The target was the antitoxin component of an Xre family toxin-antitoxin system from Bacteroidaceae.

Target sequence: MKTICATMDVMPTSVYRLESGTNNFNLKLLMNYLNAINARIVLSSANKSSVVFSDYEQFIDWLIQTRTQVSYTQRILAEKTGITHVTIANIESKKNVVTIDYFLKIIEVLNYELNIESI

Starting nanobody, numbered sequentially along the chain: DVQLVESGGGSVQAGGSLRLSCAASGKSLLSYAVGWFRQAPGKEREGVAAGLPSKNFYYYADSVKGRFTVSLDNAENTVYLQMNSLKPEDTALYYCAAFRSISFVTLDENFYDYWGQGTQVTVSS

Predicted complex (target, then binder):
Amino acid sequence: MKTICATMDVMPTSVYRLESGTNNFNLKLLMNYLNAINARIVLSSANKSSVVFSDYEQFIDWLIQTRTQVSYTQRILAEKTGITHVTIANIESKKNVVTIDYFLKIIEVLNYELNIESI
Amino acid sequence: DVQLVESGGGSVQAGGSLRLSCAASGKSLLSYAVGWFRQAPGKEREGVAAGLPSKNFYYYADSVKGRFTVSLDNAENTVYLQMNSLKPEDTALYYCAAFRSISFVTLDENFYDYWGQGTQVTVSS
């Protein structure tokens, strides 16, 4: 989270709301901002692994493959994150763009932590 | 399904360079995420580099950033790992791997379905 906060110091006020718990900011907006400043999201596993996306669509594909790999249904992921099953389904079908607070809950349950790296 | 064969391993002095090749048959690597992994004796296998050749999008482990570069020769359906400024710590059996995806890159070996046999790289002081 320190890496996101450092990056956000140069961003509009709406980006600062991420740490205040607002749901107005979504992952697609964050990725667009990071791309504009030559940075990117990197997800790190406690195990050894890093995952990198070039765009938001790639996050959705990764989410589906990763939860499936650990045998989590959408309902199991919902239970573990505290996010409703309907919301998980809408995120994965791309009907809704995931908010940053939900994104962080999801990756934590999948045993990943967020990092921001310069390109 | 794709079959992978690594080559180009060998012995080199520290500071030297070496290029590994991963030749693929069966399917075009443009439909795959590709990765390079290595395993030193007595250590767990670790991801070194990964990429989406179709998007020219590559990611590197911190230990090799700036020294290693992945590239594709589409005409030969071959992925290369160019290794520069080699250190004794780079000594390992190197594997090429792939899984069907054009979406993301990962250094998590559990995503990879297809693996080569490995090629040995030895870096002497």
């Amino acid at each position: 989270m320190k890496t996101i906060c450092a990056t956000m110091d140069v961003m509009p006020t709406s980006v600062y709301r991420l740490e205040s718990g607002t749901n107005n900011f979504n992952l697609k907006l964050l990725m667009n901002y990071l791309n504009a400043i030559n940075a990117r999201i990197v997800l790190s596993s406690a195990n050894k692994s890093s995952v990198v996306f070039s765009d938001y669509e790639q996050f959705i594909d990764w989410l589906i493959q990763t939860r499936t790999q650990v045998s989590y249904t959408q309902r199991i992921l919902a239970e573990k994150t505290g996010i409703t099953h309907v919301t998980i389904a809408n995120i994965e079908s791309k009907k809704n763009v995931v908010t940053i607070d939900y994104f962080l809950k999801i990756i934590e349950v999948l045993n990943y932590e967020l990092n921001i790296e310069s390109i | 399904d794709v079959q992978l064969v690594e080559s180009g391993g060998g012995s080199v002095q520290a500071g030297g360079s070496l290029r590994l090749s991963c030749a693929a048959s069966g399917k075009s690597l443009l439909s795959y995420a590709v990765g390079w992994f290595r395993q030193a004796p007595g250590k767990e296998r670790e991801g070194v580099a990964a990429g989406l050749p179709s998007k020219n999008f590559y990611y590197y482990a911190d230990s090799v950033k700036g020294r290693f570069t992945v590239s594709l020769d589409n005409a030969e359906n071959t992925v290369y790992l160019q290794m520069n400024s080699l250190k004794p710590e780079d000594t390992a059996l190197y594997y090429c791997a792939a899984f069907r995806s054009i979406s993301f890159v990962t250094l998590d070996e559990n995503f990879y379905d297809y693996w080569g046999q490995g090629t040995q790289v030895t870096v002497s002081s």

All structures and effects on binding were predicted by computer, and none was measured.

The first variant made three edits to the starting nanobody: p.Leu52Asn in CDR2, and p.Glu109Asn and p.Phe111Tyr in CDR3. Leu52 had grazed target Gln58, Glu109 had no steady partner, and Phe111 had rested against target Gln69. Predicted binding was about the same, so the starting design remained the reference, the running best on which variants were built. Neither asparagine held a contact. Tyr111 hydrogen-bonded to target Trp62, Thr66 and Tyr112, but these additions brought no evident net benefit.

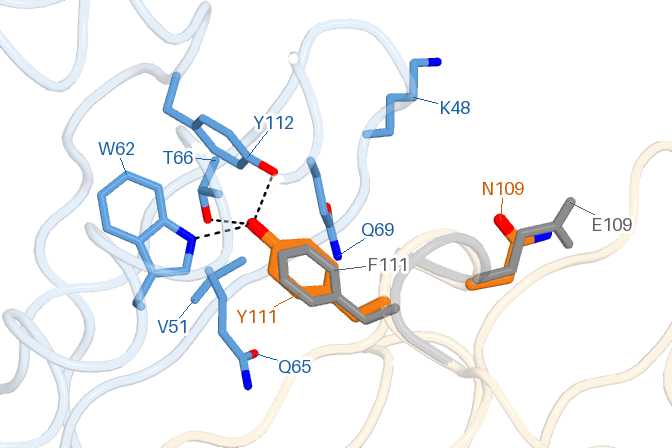
Edits p.Phe111Tyr and p.Glu109Asn are shown with old side chains gray, new ones orange, and target residues including Trp62, Thr66 and Gln69 blue. Each close-up shows one of several predicted models, with close polar atoms joined by dashes; the description keeps to bonds found in a majority of the models.

The edit p.Ser103Leu replaced a CDR3 serine that hydrogen-bonded to target Asp61 and, through its backbone, to target Gln58. It was predicted to be harmful. The nanobody could no longer be placed confidently, perhaps because a bulky hydrocarbon could not replace a hydroxyl beside a carboxylate.

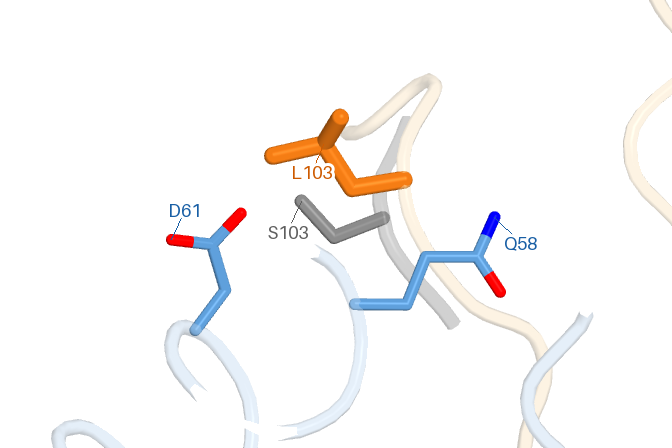
The edit p.Ser103Leu is shown with target Gln58 and Asp61.

The next variant combined p.Phe104Tyr, p.Thr106Ile and p.Phe111Tyr in CDR3. Phe104 had nestled against target Phe53, Trp62 and Gln65, Thr106 had touched target Val51 and bonded to the target's Ser50 backbone, and Phe111 had met target Gln69. The combination was computed to be unfavorable and gave no reliable pose. Adding a hydroxyl at an aromatic patch or removing one at position 106 could each have been responsible.

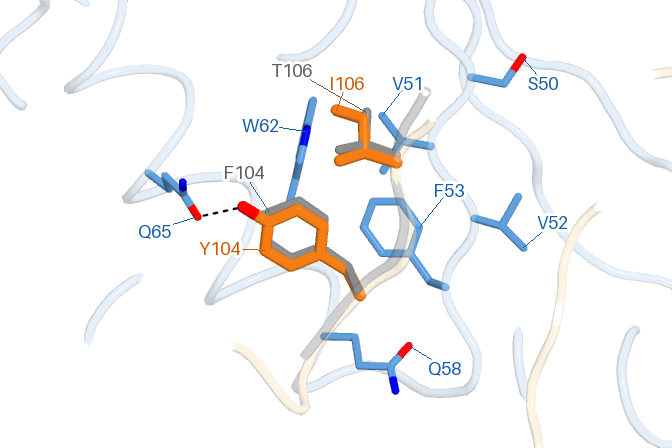
Edits p.Phe104Tyr and p.Thr106Ile appear with target Ser50, Val51, Phe53 and Trp62.

With p.Phe104Trp, the ring lying against target Phe53, Trp62 and Gln65 was enlarged. Predicted binding was weaker. The complex became uncertain, suggesting that the site could not readily accommodate an indole.

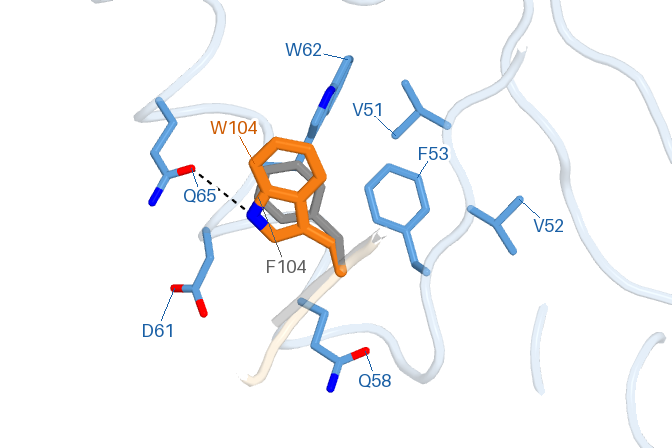
The edit p.Phe104Trp is shown among target Phe53, Trp62 and Gln65.

Another CDR3 variant joined p.Phe104Tyr with p.Asp108Gln and p.Asn110His. Phe104 had occupied the aromatic patch, Asp108 had touched target Ser49, and the Asn110 backbone had bonded to target Gln69. These edits were expected to reduce affinity, and no dependable pose emerged. Both variants containing Tyr104 had now lost ground, which cast suspicion on its hydroxyl without isolating it.

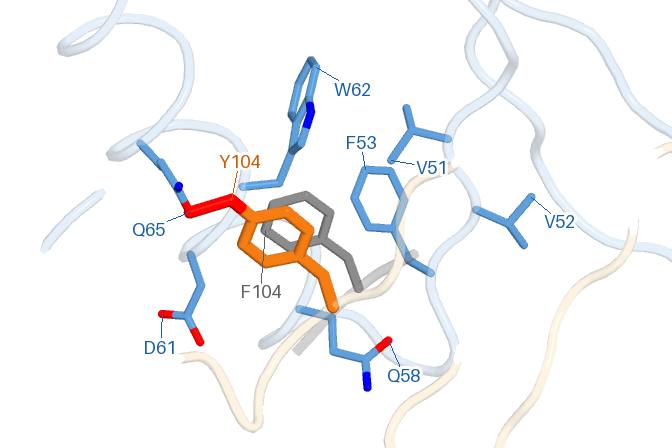
The edit p.Phe104Tyr appears with target Phe53, Trp62 and Gln65.

On its own, p.Leu52Asn changed the CDR2 leucine that brushed target Gln58. It was predicted to be harmless, and the reference was kept. Asn52 found no steady partner, while binder Ile102 and Phe104 took over the packing against target Asp61 from Ser103. The leucine's marginal contact seemed dispensable.

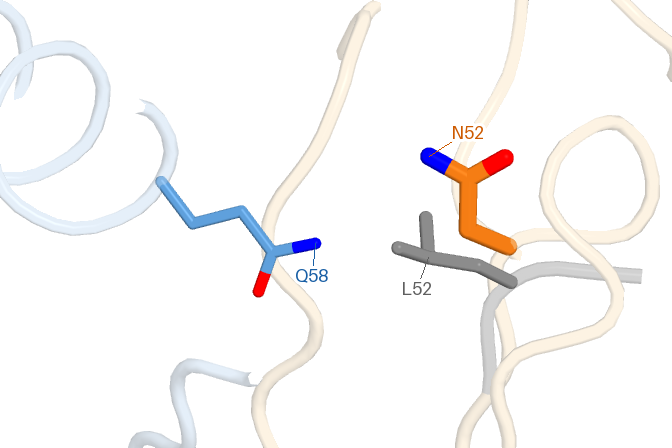
The edit p.Leu52Asn is shown with target Gln58.

Next came p.Leu52Thr and p.Tyr58Arg in CDR2, with p.Ser103Asn. Leu52 and Tyr58 had only skimmed target Gln58 and Arg40, respectively, whereas Ser103 had bonded to target Gln58 and Asp61. The set was computed to be unfavorable. Without a trustworthy pose, the cause remained open: Arg58 might have repelled target Arg40, or Asn103 might have fitted poorly.

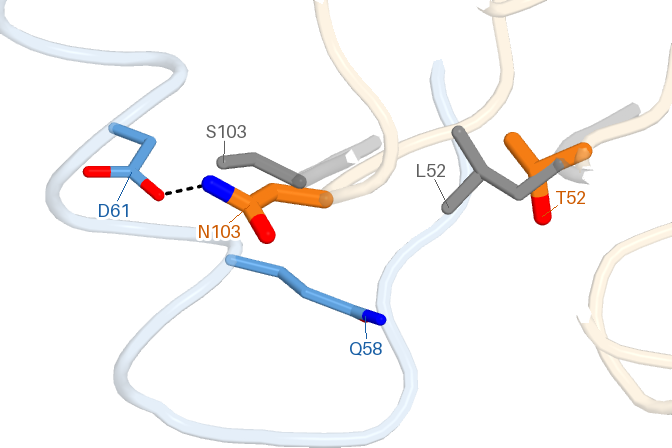
Edits p.Ser103Asn and p.Leu52Thr appear with target Gln58 and Asp61.

The edit p.Val105Asp altered a CDR3 valine that lay against target Val52 and paired with it backbone to backbone. It was predicted to be harmful and left the binding geometry unresolved. A charge beside a nonpolar side chain is costly to strip of water, which may have disrupted the pairing.

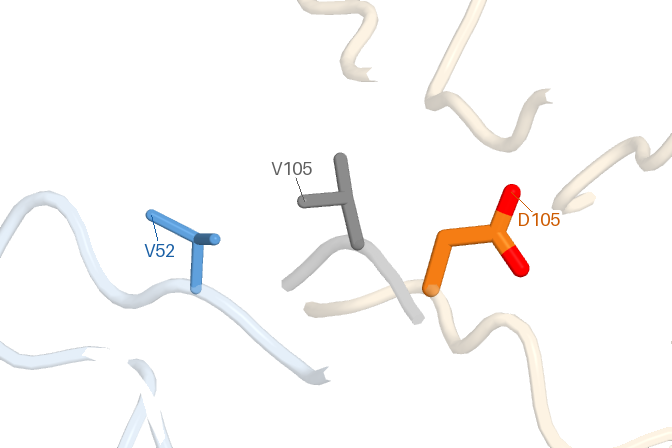
The edit p.Val105Asp is shown with target Val52.

The following variant carried p.Phe99Asn, p.Glu109Asn and p.Phe111Tyr, all in CDR3. Phe99 had grazed target Gln65, Glu109 had lacked a stable contact, and Phe111 had leaned on target Gln69. Predicted binding was much stronger, and all three edits entered the reference. Neither asparagine engaged the target steadily, while Tyr111 added a hydrogen bond to target Thr66. Elsewhere, binder Lys55 gained a salt bridge to target Asp55, and binder Ser101 and Ile102 reached target Gln65. Because the other two edits had appeared in the neutral first variant, removing Phe99 may have let the loops settle differently, although that edit was never tested alone.

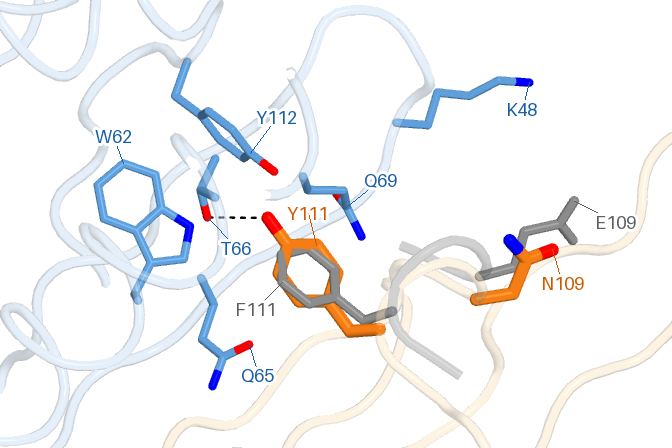
Edits p.Phe111Tyr and p.Glu109Asn appear with target Trp62, Thr66 and Gln69.

On this new reference, p.Ile102Thr changed the CDR3 isoleucine resting against target Gln65. It was expected to reduce affinity sharply. Thr102 scarcely reached that glutamine, and binder Ser103 lost a backbone hydrogen bond to target Asp61. CDR2 gained contacts, but they apparently could not compensate for the lost nonpolar bulk.

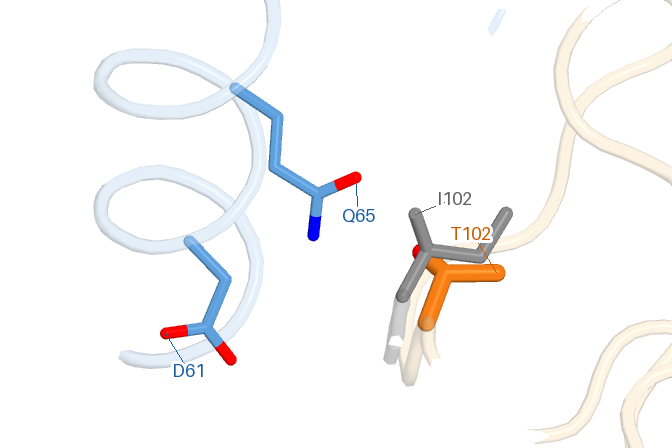
The edit p.Ile102Thr is shown with target Asp61 and Gln65.

The edit p.Tyr111Asn removed the side chain that bonded to target Thr66 and lay against target Gln69. Predicted binding was essentially unchanged, and the reference kept its tyrosine. Asn111 only brushed target Gln69, implying that neither the ring nor its hydrogen bond was essential.

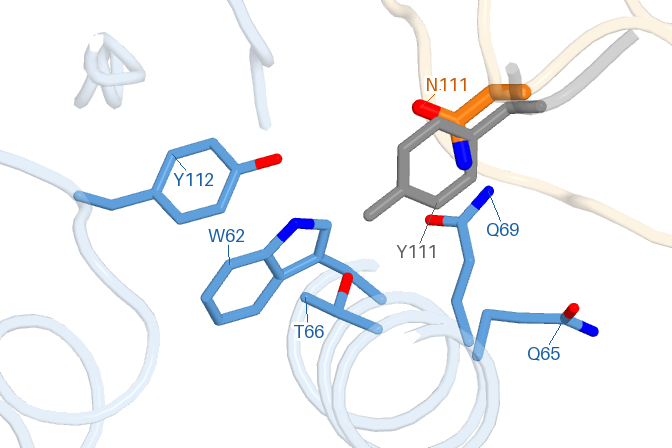
The edit p.Tyr111Asn appears with target Thr66 and Gln69.

With p.Ser103Thr, a methyl group was added to the serine that bonded to target Gln58 and Asp61. The edit was predicted to be harmless but was not carried forward. Thr103 made the same hydrogen bonds, probably because it preserved a hydroxyl on a short side chain.

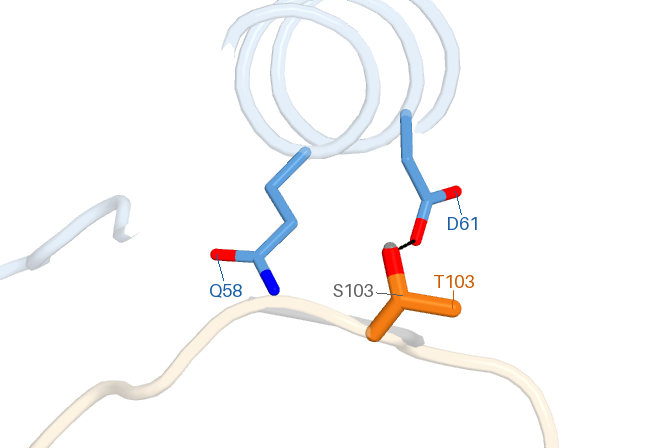
The edit p.Ser103Thr is shown with target Gln58 and Asp61.

The edit p.Ser101Asn changed a CDR3 residue whose backbone bonded to target Gln65. It was expected to enhance affinity, and this variant became the reference. Asn101 bonded to that glutamine through its side chain, plausibly helped by the amide's longer reach. Binder Lys55 and Phe57 gained contacts with target Ser54 and Phe53, respectively, while binder Tyr59 lost some packing. Framework Lys65 exchanged its salt bridge with target Glu117 for a bond to the target's Ser118 backbone, so part of the benefit may have come from a broader repositioning.

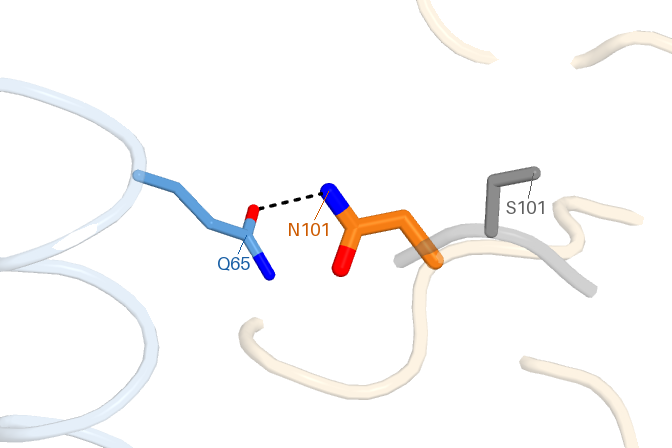
The edit p.Ser101Asn appears with target Gln65, with the old binder laid onto the new pose.

The next variant combined p.Phe57Leu and p.Tyr58Gln in CDR2 with p.Ile102Leu. Phe57 had spanned target Arg40, Val52, Phe53 and Ser54, Tyr58 had grazed target Arg40, and the Ile102 backbone had bonded to target Gln58. Predicted binding was weaker. Both leucines made only glancing contacts, and binder Asn101 lost its bond to target Gln65, although the binder's new Gln58 made a backbone bond to target Arg40. Looser packing at either leucine was a plausible cause.

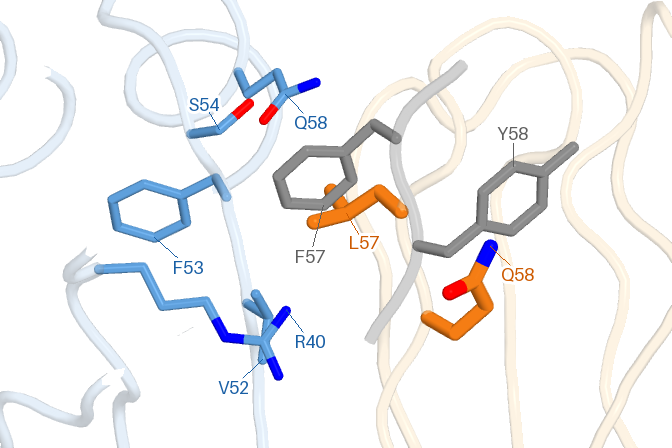
Edits p.Phe57Leu and p.Tyr58Gln are shown with target Arg40, Val52, Phe53 and Ser54.

Edits p.Lys55Leu, p.Phe57Trp and p.Tyr111Phe were then made together. Lys55 in CDR2 had bonded to target Ser54 and paired with target Asp55, Phe57 had covered the adjacent surface, and Tyr111 by now only skimmed target Ser49. The variant was computed to be strongly unfavorable and could not be positioned with confidence. Loss of the salt bridge or crowding by tryptophan might have explained this, but their effects were not separated.

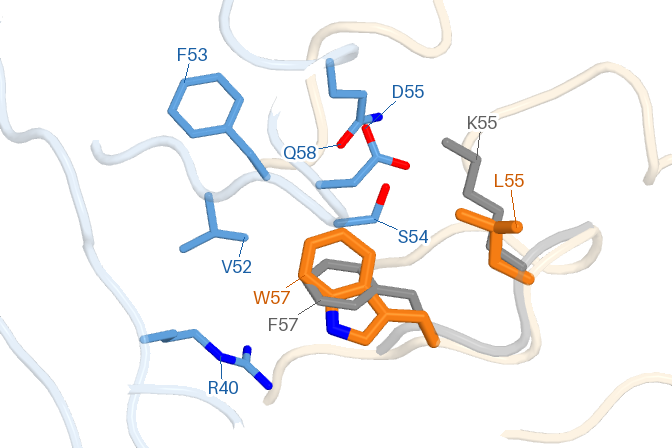
Edits p.Phe57Trp and p.Lys55Leu appear with target Arg40, Phe53, Ser54 and Asp55, with the variant laid onto the earlier design's pose.

Another variant carried p.Phe57Thr, p.Ile102Leu and p.Phe104Ile. Phe57 had covered the surface around target Val52, Ile102 had made its backbone bond to target Gln58, and Phe104 had sat against target Val51, Phe53 and Trp62. Predicted binding was much weaker, with no credible pose. Removing both rings probably stripped away central packing, though no single edit could be blamed.

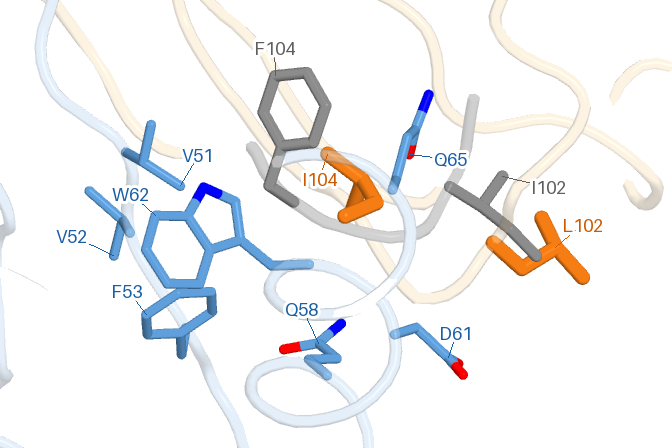
Edits p.Phe104Ile and p.Ile102Leu are shown with target Val51, Phe53, Gln58 and Trp62.

The single edit p.Phe57His exchanged the ring that touched target Arg40, Val52, Phe53 and Ser54. It was predicted to be very harmful. No reliable arrangement was found, suggesting that a smaller, more polar ring was a poor substitute on this partly nonpolar surface.

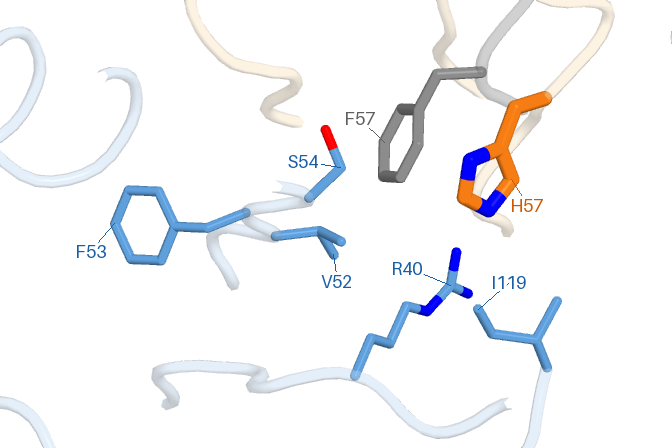
The edit p.Phe57His appears with target Arg40, Val52, Phe53 and Ser54.

The edit p.Ser103Gly trimmed a serine that, in this reference, lay against target Asp61 and Trp62 and bonded to target Gln65. It was expected to reduce affinity. Gly103 made only a backbone bond to target Gln58, and binder Lys55, Phe57 and Lys65 also lost contacts. The missing hydroxyl and greater loop flexibility may both have contributed.

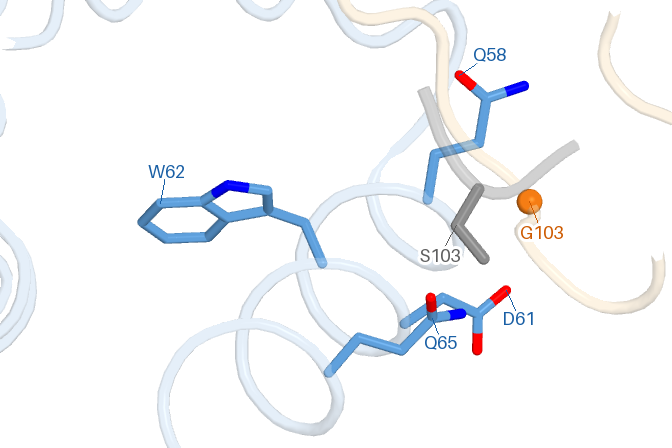
The edit p.Ser103Gly is shown with target Gln58, Asp61, Trp62 and Gln65.

The best design overall carried p.Phe99Asn, p.Ser101Asn, p.Glu109Asn and p.Phe111Tyr. Its predicted binding was much stronger than that of the starting nanobody, and its interface was modelled with moderate confidence.

Final sequence: DVQLVESGGGSVQAGGSLRLSCAASGKSLLSYAVGWFRQAPGKEREGVAAGLPSKNFYYYADSVKGRFTVSLDNAENTVYLQMNSLKPEDTALYYCAANRNISFVTLDNNYYDYWGQGTQVTVSS

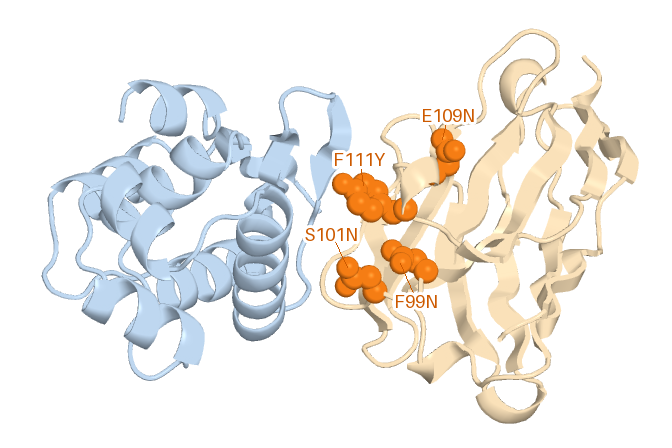
The whole final complex is shown with the target pale blue, the binder pale orange, and side chains that differ from the start as orange spheres.

The predictions favored a binder with phenylalanines at positions 57 and 104, covering the target surface around Val52, Phe53 and Trp62. In CDR3 they preferred asparagine at 101 to reach target Gln65, isoleucine at 102, a small hydroxyl-bearing residue at 103, and valine at 105 paired with target Val52. Binder Lys55 opposite target Asp55 and Asn99 in place of phenylalanine belonged to the favored design, though neither was tested alone. Binder positions 52 and 111 tolerated asparagine and seemed to carry little of the interface. The computed outcomes argued against histidine at 57, threonine at 102, leucine or glycine at 103, tryptophan at 104 and aspartate at 105, and every variant that replaced either central phenylalanine was predicted to bind more weakly.